Residue replacements in a minibinder against a Shewanella DUF6985 protein

The target was a DUF6985 domain-containing protein from Shewanella.

Target sequence: MIHIFEQLTFRGFGWRTLMFSELMAAEVQLIVEGSADKPPQDWQRRTLDKFISLQRRLEIPVYRAIHAYYLDTIKERQVVEPIDIEQLKQQLTPTGIIINDLSEDDEEIGLLFECRWDPEHGLGVRLARWQIDEVGGQDICW

Starting binder sequence: SKEERLKYFEENRDYVLALYEIWNKGGGFPVKKASLFFTILLNMPDKKFEYFKKELEKVIKKQ

The predicted pose of the binder on its target:
Amino acid sequence: MIHIFEQLTFRGFGWRTLMFSELMAAEVQLIVEGSADKPPQDWQRRTLDKFISLQRRLEIPVYRAIHAYYLDTIKERQVVEPIDIEQLKQQLTPTGIIINDLSEDDEEIGLLFECRWDPEHGLGVRLARWQIDEVGGQDICW
Amino acid sequence: SKEERLKYFEENRDYVLALYEIWNKGGGFPVKKASLFFTILLNMPDKKFEYFKKELEKVIKKQ
């Protein structure tokens, strides 16, 4: 079988292909940051391989972190009936995974979602060294 | 600075939108709203923003 990195093509602002994510239970756009002159690097491939092997263990922590972010966000909006995690998943549409090209040691992964309660900012989860580093708008992942 | 980036967007809005459309036209671009694209550009690290400006200059030169 062909490794996902063999399927990457440069499409402006990064090398891209589709991949299925068990964590997000969806087919999403994999974005490996780089340029036409800076093709995907071996360490970026290793970061993806680690994510694939770890992603099932990350699912619960990731969605718990997203839910905590949601609850914090709605405190200022006086929402009467906050949704639970299962309802939360229905409000999110996974769209992408980003592997940065800035620092190998951080092993940074960005997870991107469209977000029904915040369509203008979407939702992003930044992982660093396999811990949830931040949850916010999609911009935190770029 | 973010203020400088906002001025840059004011001066180059149509080109930025054109580049977004080019990147989105192939399908599968994860950023589904132009307004979110601008927010991403506004908040990204300086090093990545400089790369974006270089890509935008290529679009401008083709005009």

Nothing was measured in a laboratory: all structures and outcomes were computational predictions.

1. The first design introduced F29R and K32E into the starting binder, and the modelled interaction became weaker. Both positions lay in the loop after helix 1, where F29 had rested against target R16 and K32 against target E114. The variant could not be placed reliably, so its contacts were unknown. The starting binder remained the baseline.

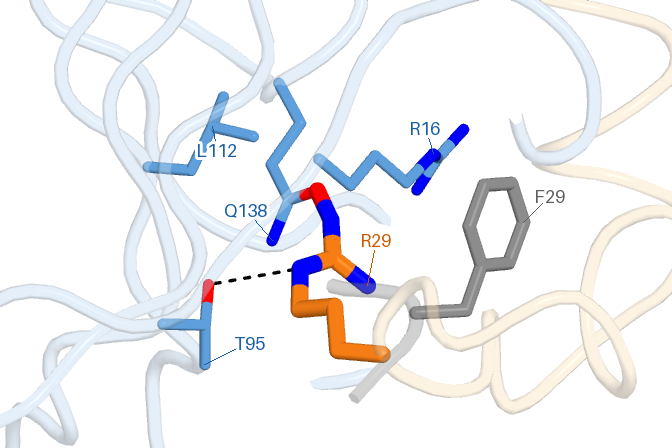
F29R near target R16, T95, L112 and Q138, with the old side chain gray, the new one orange and target residues blue. Only one of the repeated predictions is pictured each time, with dashes for its possible hydrogen bonds; the text follows the consensus of the predictions, so the two can differ.

2. P30D with I40V was computed to be unfavorable. Binder P30, in the same loop, had sat among target Q29, I31, T95 and L112, while I40 in helix 2 had met target D139 and W142. No dependable pose emerged. A carboxylate plausibly suited the largely nonpolar proline site poorly, although the shorter valine may also have contributed.

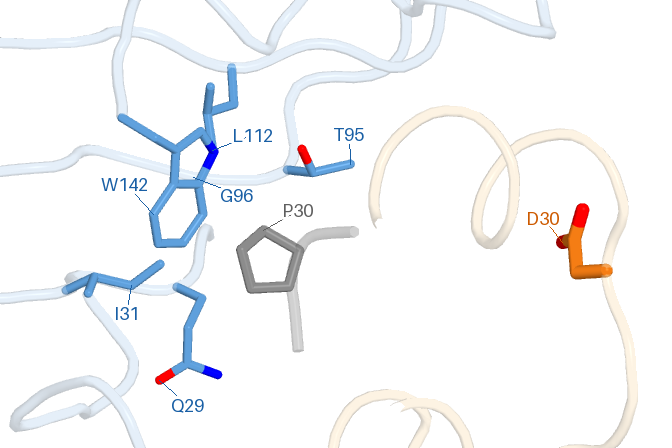
P30D overlaid on the baseline pose, among target Q29, I31, T95 and L112.

3. W23E and K33I left the modelled interaction essentially unchanged and were not kept. In helix 1, W23 had covered target G12 and F13; E23 retained the F13 contact and formed a salt bridge with target R16. Loop residue 33 touched target P119 either way. Binder L19 and F37 took over from M44 against target F13, and binder S35 lost its hydrogen bond to target E120. Gains and losses may have cancelled.

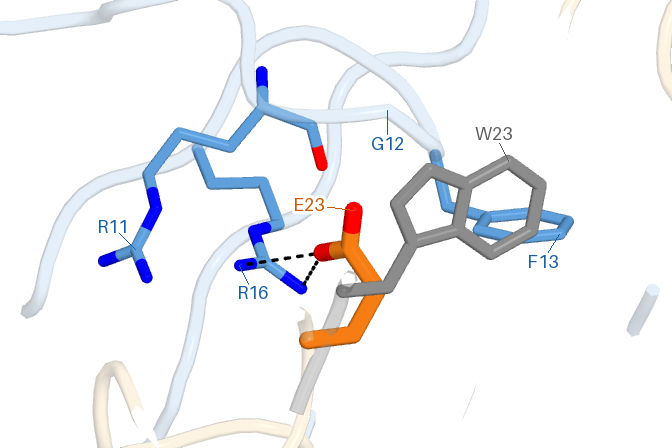
W23E beside target R11, G12, F13 and R16.

4. With G27Y and K48H, the modelled interaction grew stronger, and this design became the baseline. In helix 1, Y27 packed against target R11, to which glycine had made a backbone hydrogen bond. In helix 3, H48 gave up lysine's salt bridge with target E33, stayed against E33 and L102, and hydrogen-bonded to target D101 and the W142 backbone. Binder K47 gained a salt bridge and a hydrogen bond with target D101, and binder M44 reached target W142. The added aromatic surface, the richer polar network or both could have been responsible.

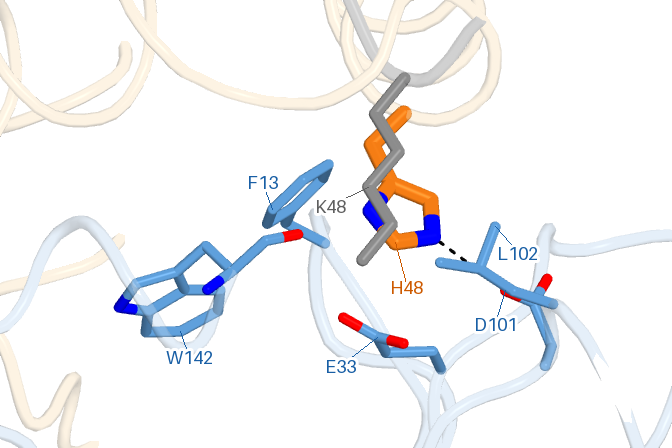
K48H among target E33, D101, L102 and W142.

5. The loop replacements K32E and K33S weakened the modelled interaction. E32 put a negative charge near target E114, where lysine had packed. K33 had lain along target P119 and E120, whereas serine only grazed E120, and binder V31 lost contact with target W142. The loop's reduced coverage may have mattered, but the two replacements could not be separated.

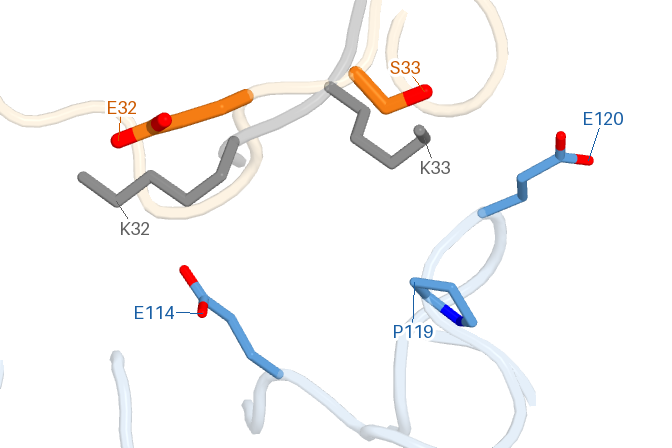
K32E and K33S near target E114, P119 and E120.

6. Pairing R5K with K32E was computed to be strongly unfavorable. R5, in helix 1, had made no lasting contact with the target, while K32 had adjoined target E114. The variant's position on the target was uncertain, leaving the size of the loss unexplained.

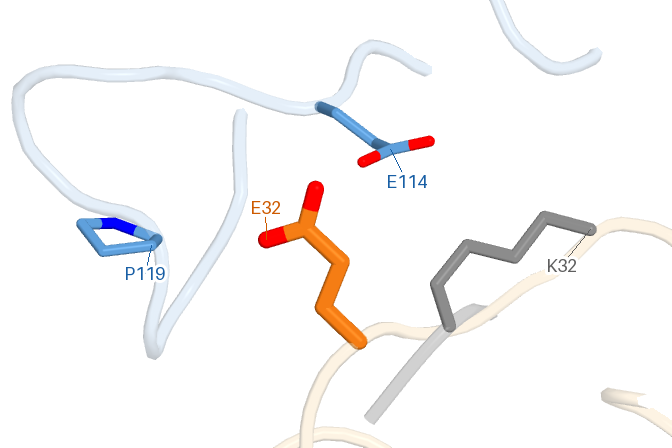
K32E overlaid on the baseline pose, near target E114 and P119.

7. R5K and L42V gave a weaker modelled interaction. Neither position, in helices 1 and 2 respectively, engaged the target steadily before or after. Elsewhere, binder P30, K33 and M44 lost contacts with target W142, E120 and F13, respectively, while binder I40 and N43 gained packing against target Q138 and D139. Any effect was presumably indirect.

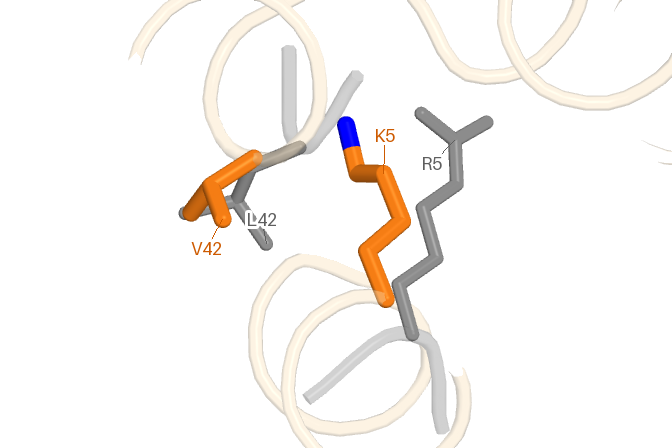
R5K and L42V, with no target residue close enough to draw.

8. F9L combined with K32E was computed to be unfavorable. Position 9, in helix 1, stayed out of the interface, and E32 again lay near the like charge of target E114. Binder Y51 gained contact with target F13, but binder P30 parted from target L112 and W142, and binder M44 also left W142. The lost nonpolar packing offered a possible explanation.

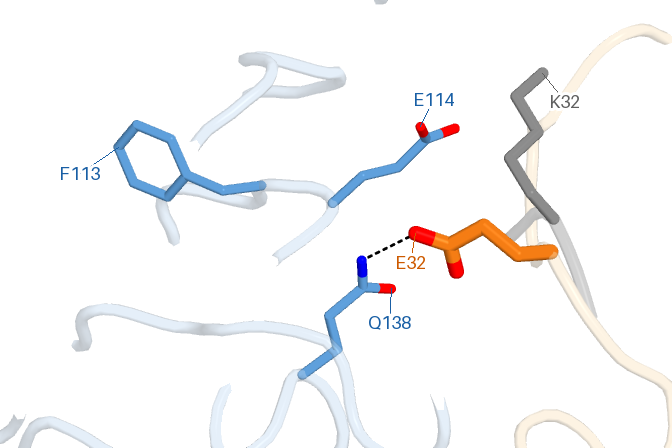
K32E near target F113, E114 and Q138.

9. When N24R accompanied K32E, the modelled interaction became stronger, and both entered the baseline. Position 24, in helix 1, had no stable target contact as either residue, and E32 still faced target E114. Binder Y27 gained a backbone hydrogen bond to target R16, and binder K47 packed against target D101. Binder P30 exchanged target L112 for F13, which binder M44 left. The earlier losses with K32E therefore could not be reduced to charge repulsion alone. N24R appeared to help in this pairing, though no direct contact showed how.

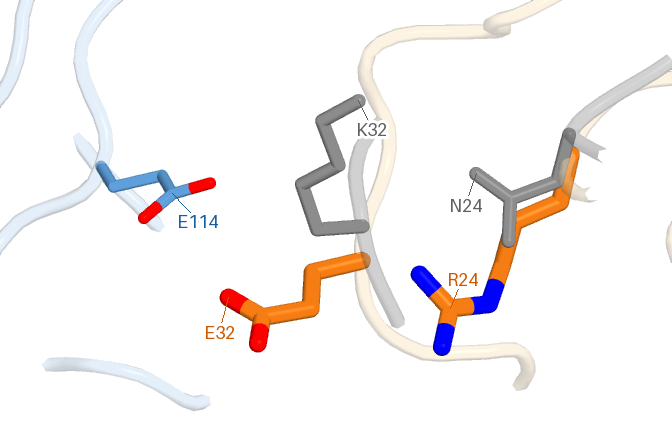
N24R and K32E, shown with target E114.

10. Y27E and M44I made the modelled interaction much weaker. Y27 had contacted target R11 and F13; glutamate kept R11 and the backbone bond to target R16, and added a salt bridge with R16, but lost F13. Residue 44, in the loop before helix 3, still touched target W142. Among other shifts, binder N43 lost its hydrogen bond to target D139. Aromatic packing may have been worth more than the new charge pair, although M44I could have shared the cost.

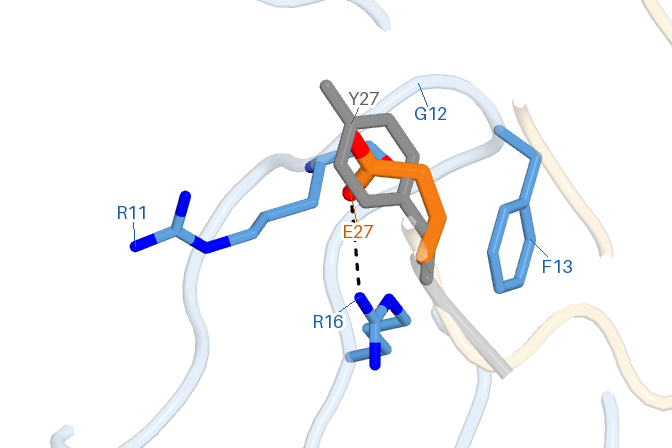
Y27E beside target R11, G12, F13 and R16.

11. Restoring two starting residues through E32K and H48K was computed to be highly unfavorable. K32 packed against target E114 again, removing the like-charge pairing. K48 recovered its salt bridge with target E33 but lacked histidine's hydrogen bonds to target D101 and the W142 backbone, and binder K47 lost part of its hold on D101. This suggested that the network around histidine outweighed simple charge matching.

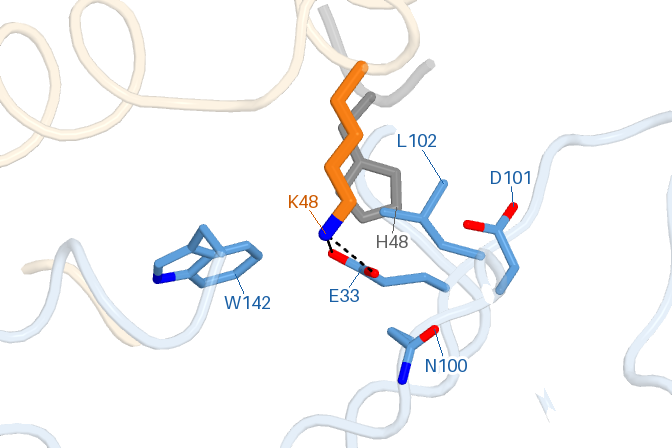
H48K among target E33, D101, L102 and W142.

12. The modelled interaction weakened sharply with E32M and Y51R. Methionine removed the charge beside target E114, while arginine displaced a helix 3 tyrosine that had lain against target G34, S35 and D101 and hydrogen-bonded to D101. Arginine may have been a poor substitute for that ring despite the nearby acid, but no trustworthy pose was available to confirm this.

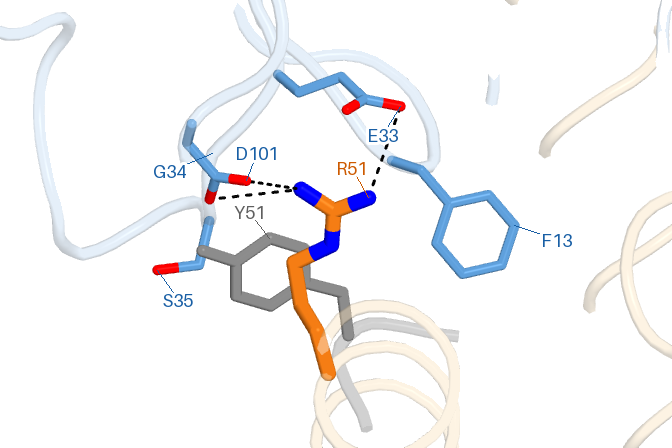
Y51R near target E33, G34, S35 and D101.

13. F9L and G26E, both in helix 1, were computed to be favorable and were carried into the baseline. Neither position held a steady target contact in the preceding baseline or the variant. Binder P30 lost its packing against target F13, as did binder K47 against target D101, so the contacts did not explain the gain. Glutamate generally favors helices more than glycine does, which made an effect on the binder's fold conceivable.

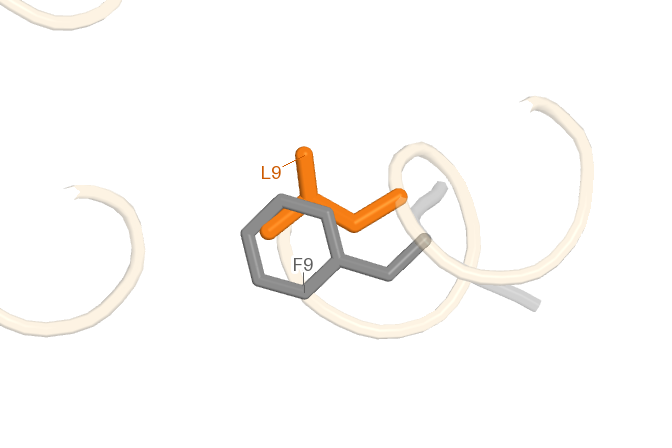
F9L, with no target residue near enough to show.

14. L42V with D46E produced no appreciable change in the modelled interaction, and the baseline stood. These positions, in helices 2 and 3, made no persistent target contact before or after, consistent with tolerance of conservative replacements there.

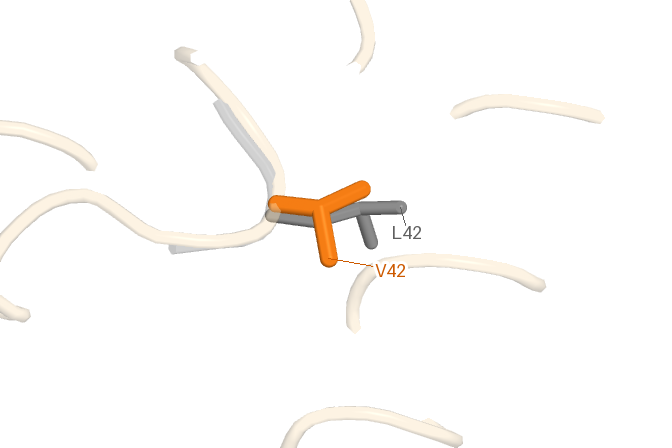
L42V, with no target residue within drawing range.

15. The design carrying I40L and E55Y had a far weaker modelled interaction. Binder I40 had fitted against target D139 and W142, and E55 in helix 3 against target F10 and G12. Altered branching at one site or added bulk at the other may have spoiled the fit, but the variant's arrangement was unresolved.

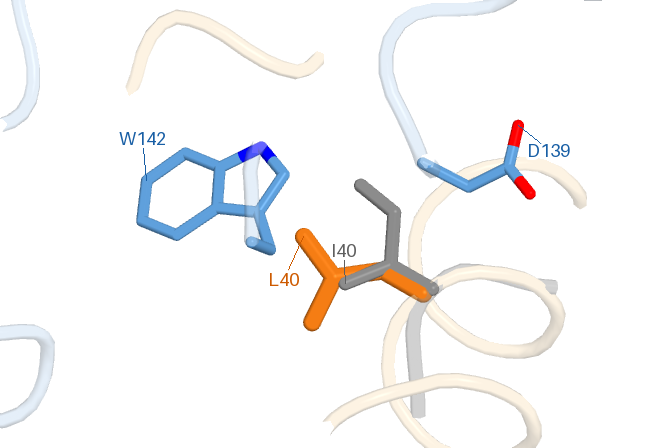
I40L overlaid on the baseline pose, beside target D139 and W142.

16. M44I together with H48K was computed to be strongly unfavorable. I44 preserved the contact with target W142. K48 formed a salt bridge with target E33 and kept the bond to the W142 backbone, but lost the one to target D101. Hydrogen bonds from binder Y27 to target R16 and binder N43 to target D139 also disappeared. Both returns to lysine thus lost the D101 bond and fared badly, supporting a role for histidine without isolating it.

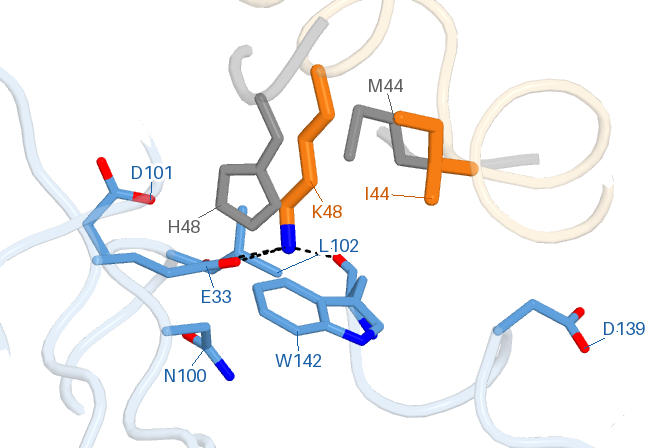
M44I and H48K among target E33, D101, L102, D139 and W142.

17. P30S and Y51H greatly weakened the modelled interaction. Binder P30 had nestled against target I31, T95 and W142, and Y51 had spanned target G34, S35 and D101. The new contacts could not be established. Serine lacks proline's rigid nonpolar ring and histidine has less reach than tyrosine, so either could have contributed.

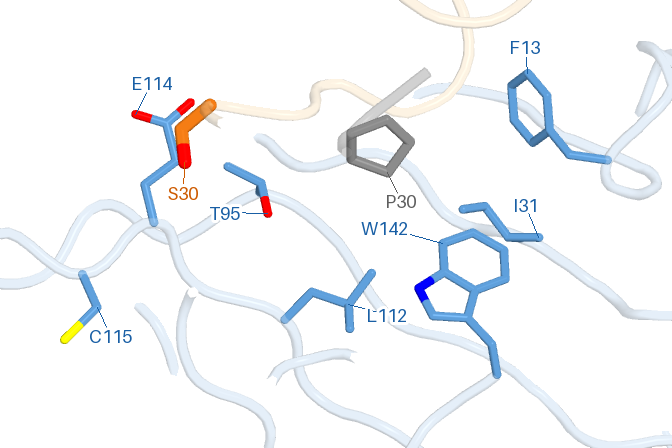
P30S overlaid on the baseline pose, among target I31, T95, L112 and W142.

18. With E32M and Y51F, the modelled interaction was much weaker, and no reliable placement was found. Phenylalanine kept the ring but lacked the hydroxyl that probably bonded to target D101. However, both designs that put methionine in place of E32, beside target E114, had fared poorly, so the loss could not be assigned to the hydroxyl alone.

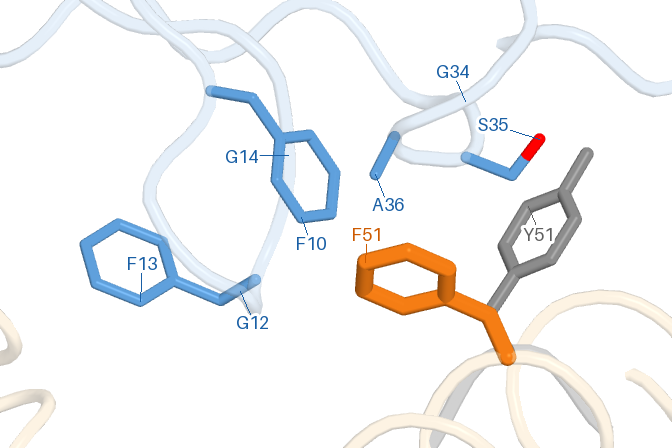
Y51F overlaid on the baseline pose, near target F13, G34, S35 and A36.

19. L36I and P45A were computed to be unfavorable. In helix 2, I36 kept leucine's contacts with target H121 and Q138 and added E120, while loop residue 45 still met target L102. Binder P30 and E32 gained hydrogen bonds to target T95 and Q138, respectively, but binder P30 and V31 both lost target W142. The polar gains may not have repaid that lost packing.

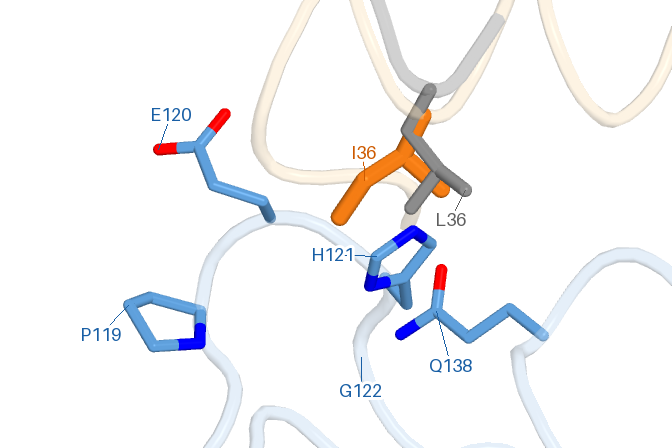
L36I near target E120, H121 and Q138.

Design 13 was the best overall, with a modelled interaction far stronger than that of the starting binder and a confidently predicted interface. It carried F9L, N24R, G26E, G27Y, K32E and K48H.

Final binder sequence: SKEERLKYLEENRDYVLALYEIWRKEYGFPVEKASLFFTILLNMPDKHFEYFKKELEKVIKKQ

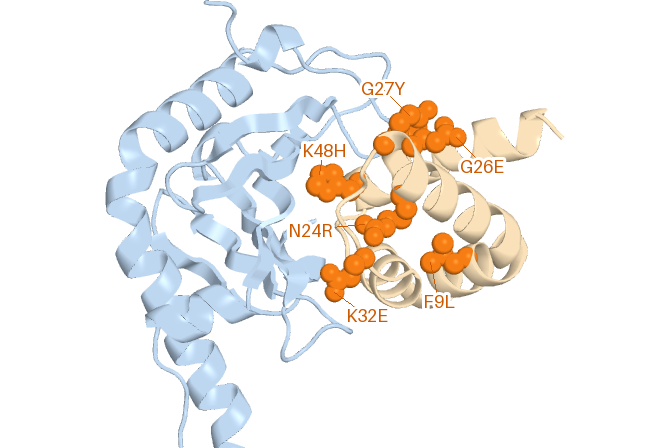
The final complex, with the target pale blue, the binder pale orange and side chains that differ from the start as orange spheres.

Taken together, the predictions favored a binder that covered the target's nonpolar side chains and hydrogen-bonded to its acidic ones. Binder Y27 supplied an aromatic surface for target R11 and F13, and binder P30 a compact, rigid ring for target I31 and T95. Binder F29, P30, V31, I40 and M44 gathered around target W142. In helix 3, the favored combination was lysine at 47, histidine at 48 and tyrosine at 51, all bonding to target D101. Binder K33 and S35 provided polar partners for target E120, as binder N43 did for target D139, while binder L36 covered target H121 and Q138.

The predictions disfavored designs with polar replacements for binder P30, glutamate at 27, a return to lysine at 48, or even conservative changes at I40 and Y51. Charge matching alone was a poor guide: new salt bridges appeared in designs predicted to be much weaker, and glutamate at 32 was favorable only when introduced with N24R. Because every replacement was made as part of a pair, these preferences applied more securely to combinations than to single residues.